# Fitting a minibinder to an eL8/eL30/eS12/Gadd45 domain

The site on this Lactobacillaceae ribosomal protein eL8/eL30/eS12/Gadd45 domain-containing protein mixes hydrophobic side chains with charged and polar groups. A binder, here a helical one of 71 residues, has to cover the former without cutting the latter off from water or a partner. All structures and binding outcomes below come from computation, not from measurement.

Target sequence: MTNQEKAQQLLGLVRRAGQLTTGEQFTLASIRDRSAKLVILANDASDNTLKQFRDKTASYQISLDETFTKADLSAAIGMKRTVVAIKDAGFADKLKALLS

Starting binder: MNLTELEDAAQEYLESGDPRIRERILRFLSSDPKYAKALAAFEEYLKGKIDQEEFVARLARILEEIRRRYQ

The two are predicted to dock like this:
Amino acid sequence: MTNQEKAQQLLGLVRRAGQLTTGEQFTLASIRDRSAKLVILANDASDNTLKQFRDKTASYQISLDETFTKADLSAAIGMKRTVVAIKDAGFADKLKALLS
Amino acid sequence: MNLTELEDAAQEYLESGDPRIRERILRFLSSDPKYAKALAAFEEYLKGKIDQEEFVARLARILEEIRRRYQ
């Protein structure tokens, strides 16, 4: 399996473990309270969405990944989403290693 | 419905305004006294007493407290 395919499988596990926050508003809240350890943002999101999350994650010093399209991210987690946050540091570190 | 599915349902409701999703959320939050704070937050949002940003922040905090207490 490629590292991207491994990351997609891991995202499914992260969601089943209750460590994934999905959707724009809940992800923004997790950045603001610093509970987000990694934000994964679809690289084909609108310009406004890309700017919003790039600015917010930089401001709060939260790691941001833009490797996935919306289609790939949605397939990995089993629901249509443009952005997600990983709340567990261990999962986040493993995902960052796979996606680097 | 469980706590993970509740956040997903709340996000879907905020995006769509779908009354069927609203009713699913209300039924779940009314099902057990441990959700009383979450129910109150959702009701305040529905009445326009708090905005979307405040509702999301409160719900996220309340659910994390429930996970810690009842895991």
């Amino acid at each position: 399996m490629t590292n991207q395919e491994k990351a997609q499988q891991l995202l499914g596990l992260v969601r089943r473990a209750g460590q994934l926050t999905t959707g724009e508003q809940f992800t923004l809240a997790s950045i603001r309270d610093r509970s987000a350890k990694l934000v994964i943002l679809a690289n084909d999101a609108s310009d406004n969405t890309l700017k919003q999350f790039r600015d917010k994650t930089a401001s709060y010093q939260i790691s941001l990944d833009e490797t996935f399209t919306k289609a790939d991210l949605s397939a990995a987690i089993g629901m249509k989403r443009t952005v997600v946050a990983i709340k567990d540091a261990g999962f986040a570190d493993k995902l960052k290693a796979l996606l680097s | 419905m469980n706590l993970t599915e509740l956040e997903d349902a709340a996000q879907e409701y905020l995006e769509s305004g779908d009354p069927r999703i609203r009713e699913r959320i209300l039924r779940f939050l009314s099902s057990d006294p441990k959700y009383a704070k979450a129910l109150a937050a959702f009701e305040e949002y529905l009445k326009g007493k708090i905005d979307q940003e405040e509702f999301v922040a409160r719900l996220a905090r309340i659910l994390e407290e429930i996970r810690r207490r009842y895991q």

## Round 1: Q11W

When Q11W is introduced into the starting design, predicted binding declines. Q11, in binder helix 1, lies against target G23, F26 and R81. An indole may be too bulky there, but the variant cannot be placed reliably. Q11 stays.

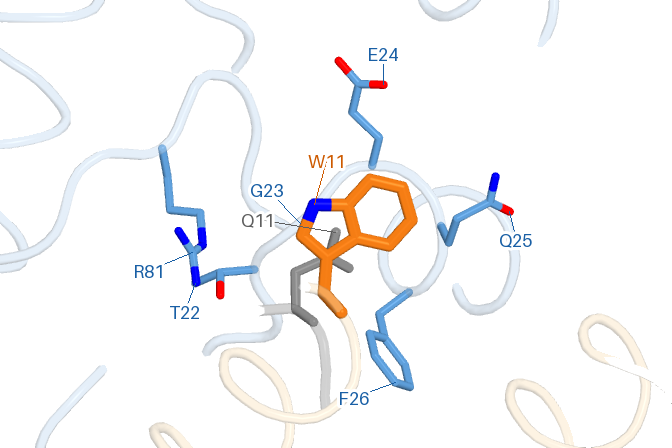
Q11W beside target G23, F26 and R81, with the old side chain gray, the new one orange and target residues blue. Each close-up shows one of several predicted models, with close polar atoms joined by dashes; the text goes by what most predictions agree on, which may be fewer bonds.

## Round 2: V56F

In a word, the prediction for V56F is worse. V56, in binder helix 4, rests against target Q25 and F26. The variant's binding geometry is uncertain, so crowding by the larger ring is only a possible explanation. V56 stays.

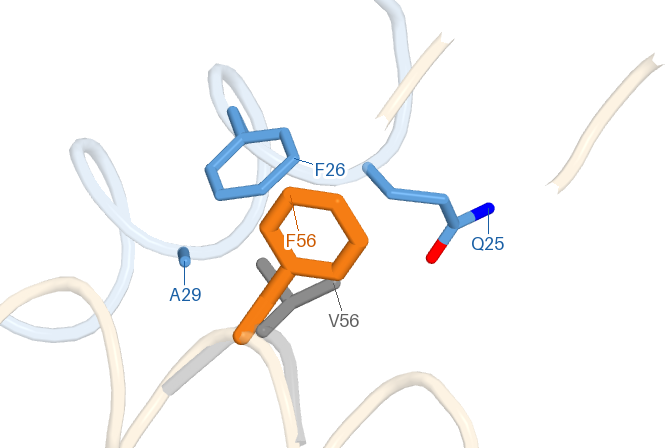
V56F laid onto the earlier design's pose, near target Q25, F26 and A29.

## Round 3: Q11M

Judged against the best design so far, Q11M lowers predicted binding. Methionine offers target G23, F26 and R81 about the same reach as glutamine, without the amide. That hints at a polar requirement, though no dependable pose supports the idea. The edit is dropped.

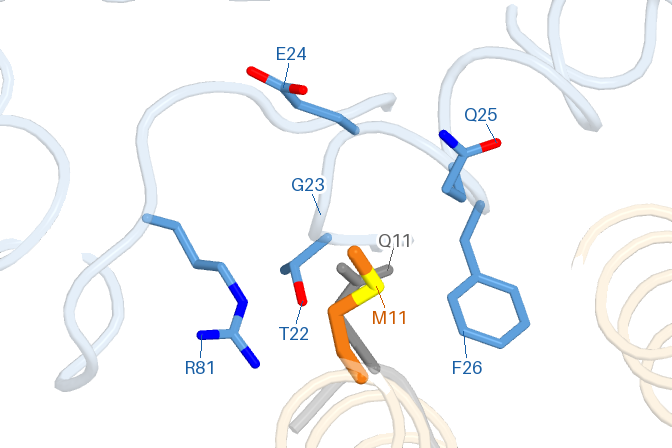
Q11M near target G23, Q25, F26 and R81.

## Round 4: Q52H

Q52H versus the best design so far: about equivalent in predicted binding. Binder Q52, in helix 4, touches target Q25. Histidine might do likewise, but the modelled complex is too uncertain to tell. Q52 is retained.

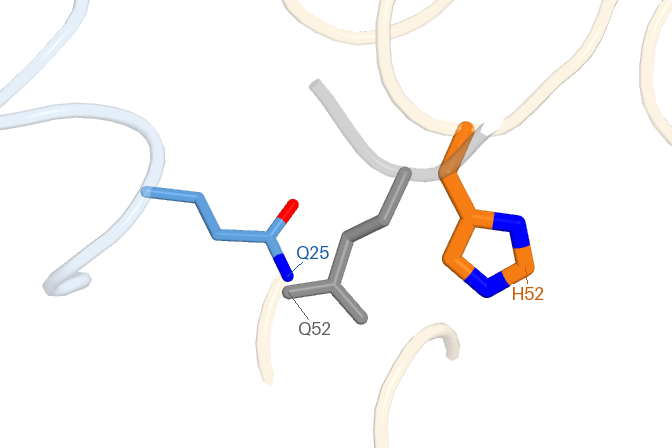
Q52H beside target Q25.

## Round 5: D8E

With D8E, the binder is predicted to hold the target far more tightly. In binder helix 1, D8 forms a salt bridge with target R15, hydrogen-bonds to T22 and touches M79. E8 keeps the R15 and M79 contacts and trades the T22 bond for a backbone hydrogen bond with target R81.

Elsewhere, binder E7 gains a hydrogen bond to target T21, and binder L14 meets target Q25. The extra methylene may let the whole helix settle better while preserving the charge pair. D8E is carried forward.

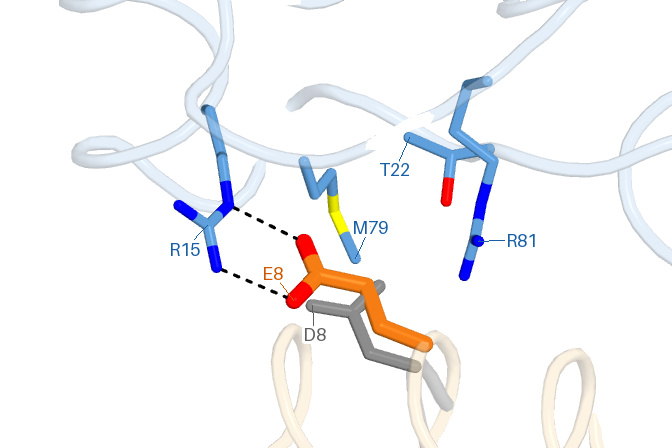
D8E among target R15, T22, M79 and R81.

## Round 6: E53H

When E53H enters the best design so far, computed binding declines. Binder E53, in helix 4, forms a salt bridge with target R32, whereas the shorter, mostly neutral histidine finds no lasting partner. Binder L14 also loses target Q25, and both losses may contribute. E53 stays.

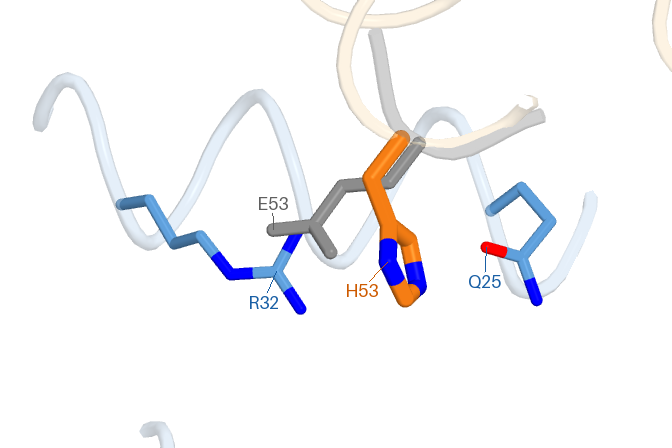
E53H near target Q25 and R32.

## Round 7: V56E

The short verdict on V56E is far worse predicted binding. Valine presents a nonpolar surface to target Q25 and F26. The variant yields no trustworthy pose, but stripping water from a carboxylate at that spot would plausibly be costly. The edit is discarded.

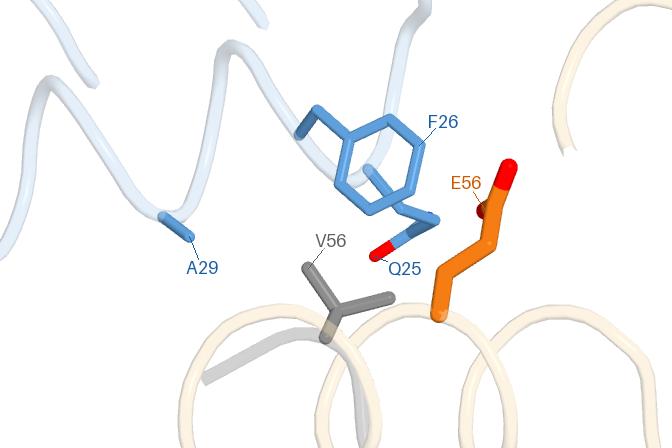
V56E near target Q25, F26 and A29.

## Round 8: L59P

Compared with the best design so far, L59P greatly diminishes predicted binding. Binder L59 leans on target F26 from helix 4. Proline lacks a backbone NH and may distort that helix, although the variant's placement is unresolved. It is not kept.

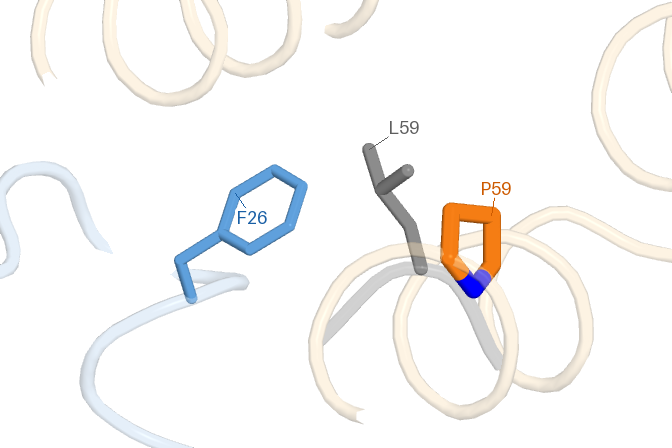
L59P laid onto the earlier design's pose, beside target F26.

## Round 9: L59F

L59F versus the best design so far: far stronger, as modelled. Phenylalanine contacts target F26 just as leucine does, and neighbouring binder A60 now reaches that ring too. A broader aromatic surface probably makes a closer fit around it. L59F is carried forward with D8E.

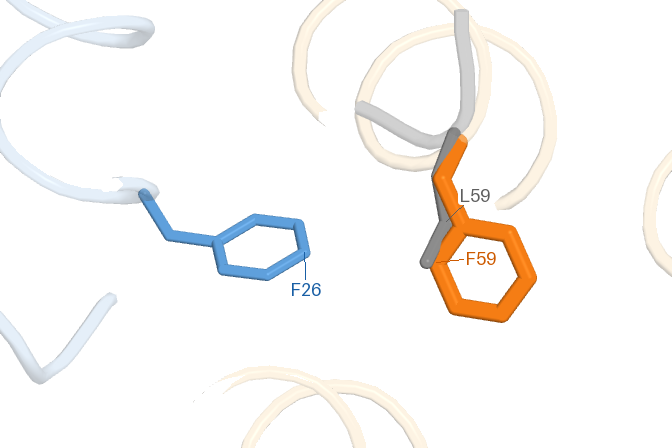
L59F beside target F26.

## Round 10: Q52H

With Q52H on top of D8E+L59F, the binder is expected to bind far less tightly. In this background, binder Q52 both touches target Q25 and hydrogen-bonds to it, while H52 only touches it. The starting design has no such bond to lose, which may explain why the same edit is neutral in round 4. Q52 stays.

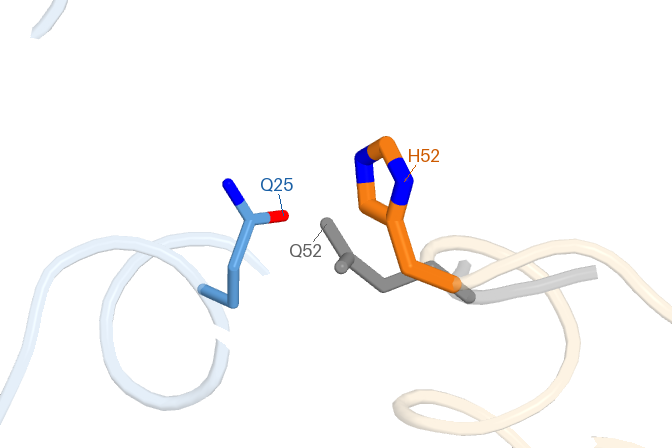
Q52H next to target Q25.

## Round 11: Q11I

When Q11I is made in the best design so far, predicted binding falls sharply. Binder Q11 now lies against target G23, Q25 and F26 and hydrogen-bonds to the backbone of the last two. Isoleucine's side chain cannot make those bonds, and it retains only the F26 contact.

Binder E8 also loses its backbone bond with target R81, binder L14 leaves target Q25, and binder E53 loses its bridge to target R32. Binder N2 gains hydrogen bonds to the target backbone at R15 and R16 and touches G18, suggesting that the binder shifts without its amide anchor. Q11 stays.

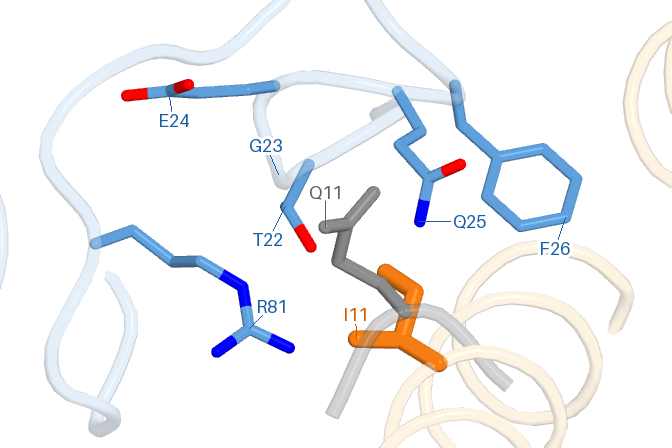
Q11I near target G23, Q25, F26 and R81.

## Round 12: E12D

Summed up in a word, E12D is predicted to be better. In binder helix 1, E12 only grazes target R81, while D12 forms a salt bridge with it. The charge is unchanged, so the shorter side chain probably positions its carboxylate more suitably. E12D joins D8E+L59F.

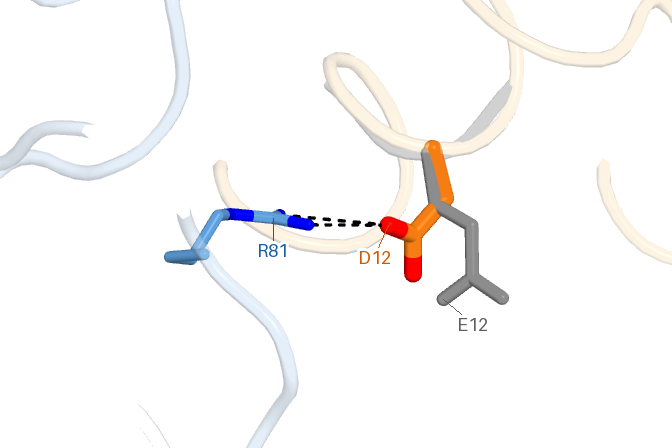
E12D beside target R81.

## Round 13: A60M

Judged against the best design so far, A60M leaves predicted binding about the same. Binder A60, in helix 4, touches target F26, and methionine extends that contact to A29 and S30. The contacts do not explain why the added surface brings no gain. A60 is retained.

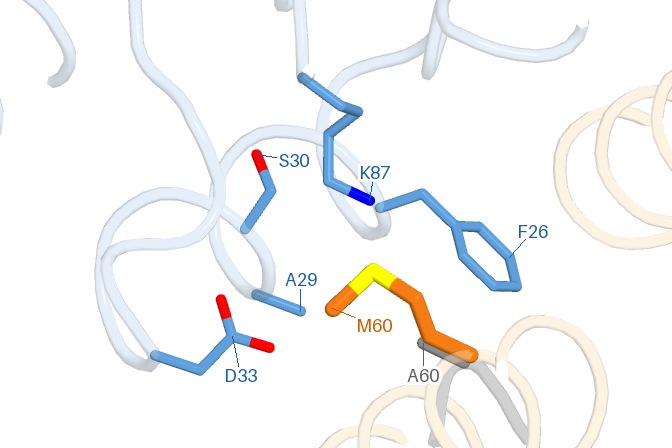
A60M near target F26, A29 and S30.

## Round 14: V56Q

V56Q versus the best design so far: far weaker in the prediction. A longer, polar side chain replaces the valine against target Q25 and F26, and no reliable pose emerges. With phenylalanine and glutamate also faring poorly, the position seems to need something both compact and nonpolar. V56 stays.

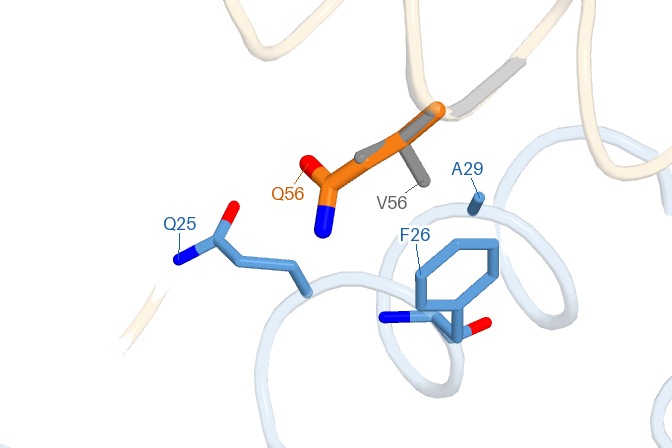
V56Q laid onto the earlier design's pose, near target Q25, F26 and A29.

## Round 15: D12G

With D12G, the modelled binder holds the target less tightly. The salt bridge to target R81 gives way to a marginal contact, and binder Q11 loses its packing against that arginine. Losing the charge pair is a likely cause, and glycine may also loosen helix 1. D12 stays.

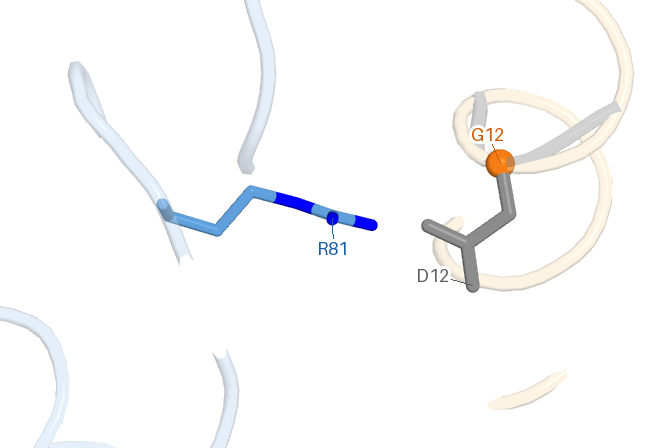
D12G beside target R81.

## Round 16: E53Y

When E53Y is introduced into the best design so far, predicted binding holds roughly steady. Tyrosine gives up the salt bridge with target R32 but lies against that residue instead. This packing may compensate, unlike histidine in round 6, which keeps no stable contact. E53 is retained.

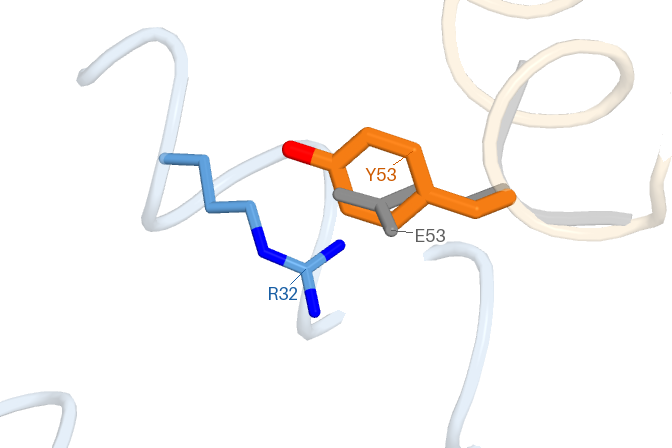
E53Y beside target R32.

## Round 17: A60L

In a word, the computed effect of A60L is neutral. Leucine adds target A29 and S30 to alanine's contact with F26. Binder E7 gains packing against target T21, while binder Q52 loses its packing against target Q25. These changes may offset each other or, as methionine also suggests, extra surface here may be worth little. A60 is retained.

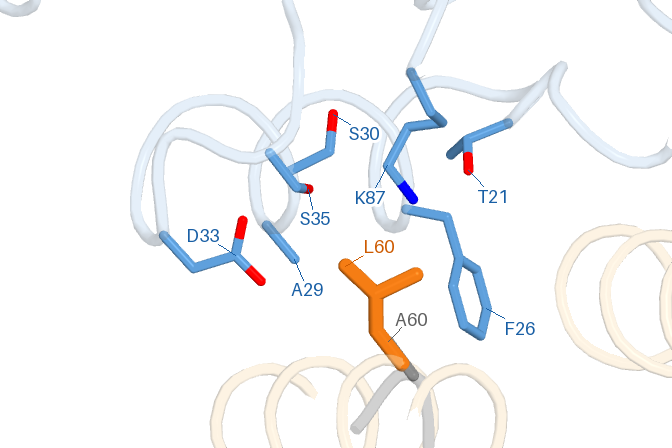
A60L near target T21, F26, A29 and S30.

## Round 18: R67L

Set against the best design so far, R67L reduces predicted binding. Binder R67, in helix 4, rests on G18 in a target loop, whereas leucine makes no persistent contact with the target. It probably lacks the reach. R67 stays.

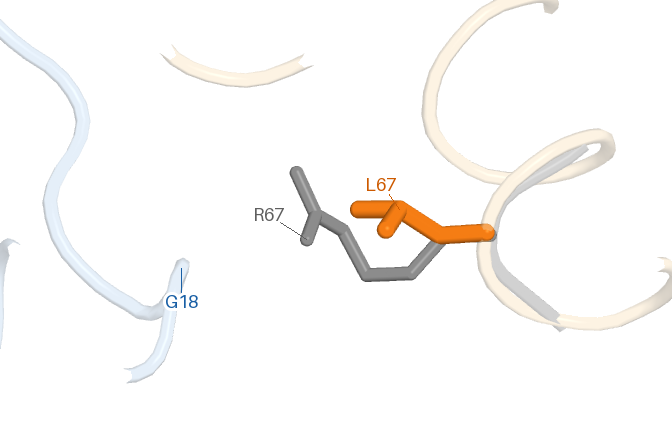
R67L near target G18.

## The design with D8E+E12D+L59F

The best design overall carries D8E+E12D+L59F. It is predicted to bind far better than the start, and its interface is modelled with confidence.

Final binder: MNLTELEEAAQDYLESGDPRIRERILRFLSSDPKYAKALAAFEEYLKGKIDQEEFVARFARILEEIRRRYQ

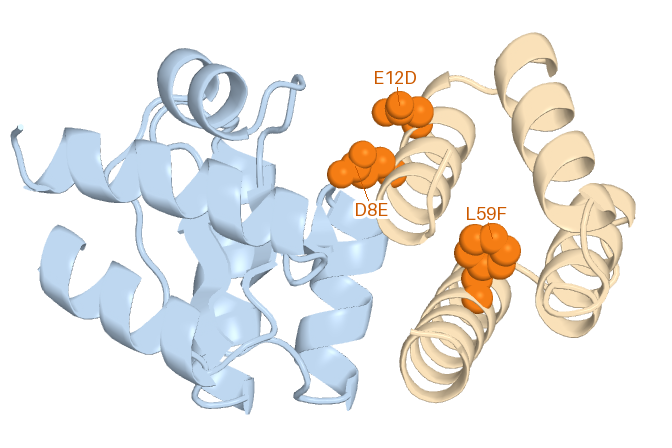
The whole final complex, with the target pale blue, the binder pale orange and side chains that differ from the start as orange spheres.

## What this target wants from a binder

The predictions favor two helices gathered around target F26, which is contacted by binder E7, A10, Q11, V56, F59 and A60. Binder position 56 does best with compact, nonpolar valine and position 59 with an aromatic ring. Alanine suffices at 60. Position 11 favors glutamine, probably because its amide can bond to the target backbone.

Around that core, the predictions favor acids of the appropriate length facing the target's arginines: binder E8 for target R15, binder D12 for target R81, and binder E53 for target R32, where tyrosine does about as well. They also favor keeping binder Q52 against target Q25 and the long binder R67 against target G18.

The binder changes they disfavor are hydrophobic replacements at 11, bulky or polar ones at 56, proline at 59, glycine at 12, leucine at 67 and histidine at 53. Histidine at 52 is neutral in one background and costly in another, so a tolerated edit is worth rechecking whenever the interface changes.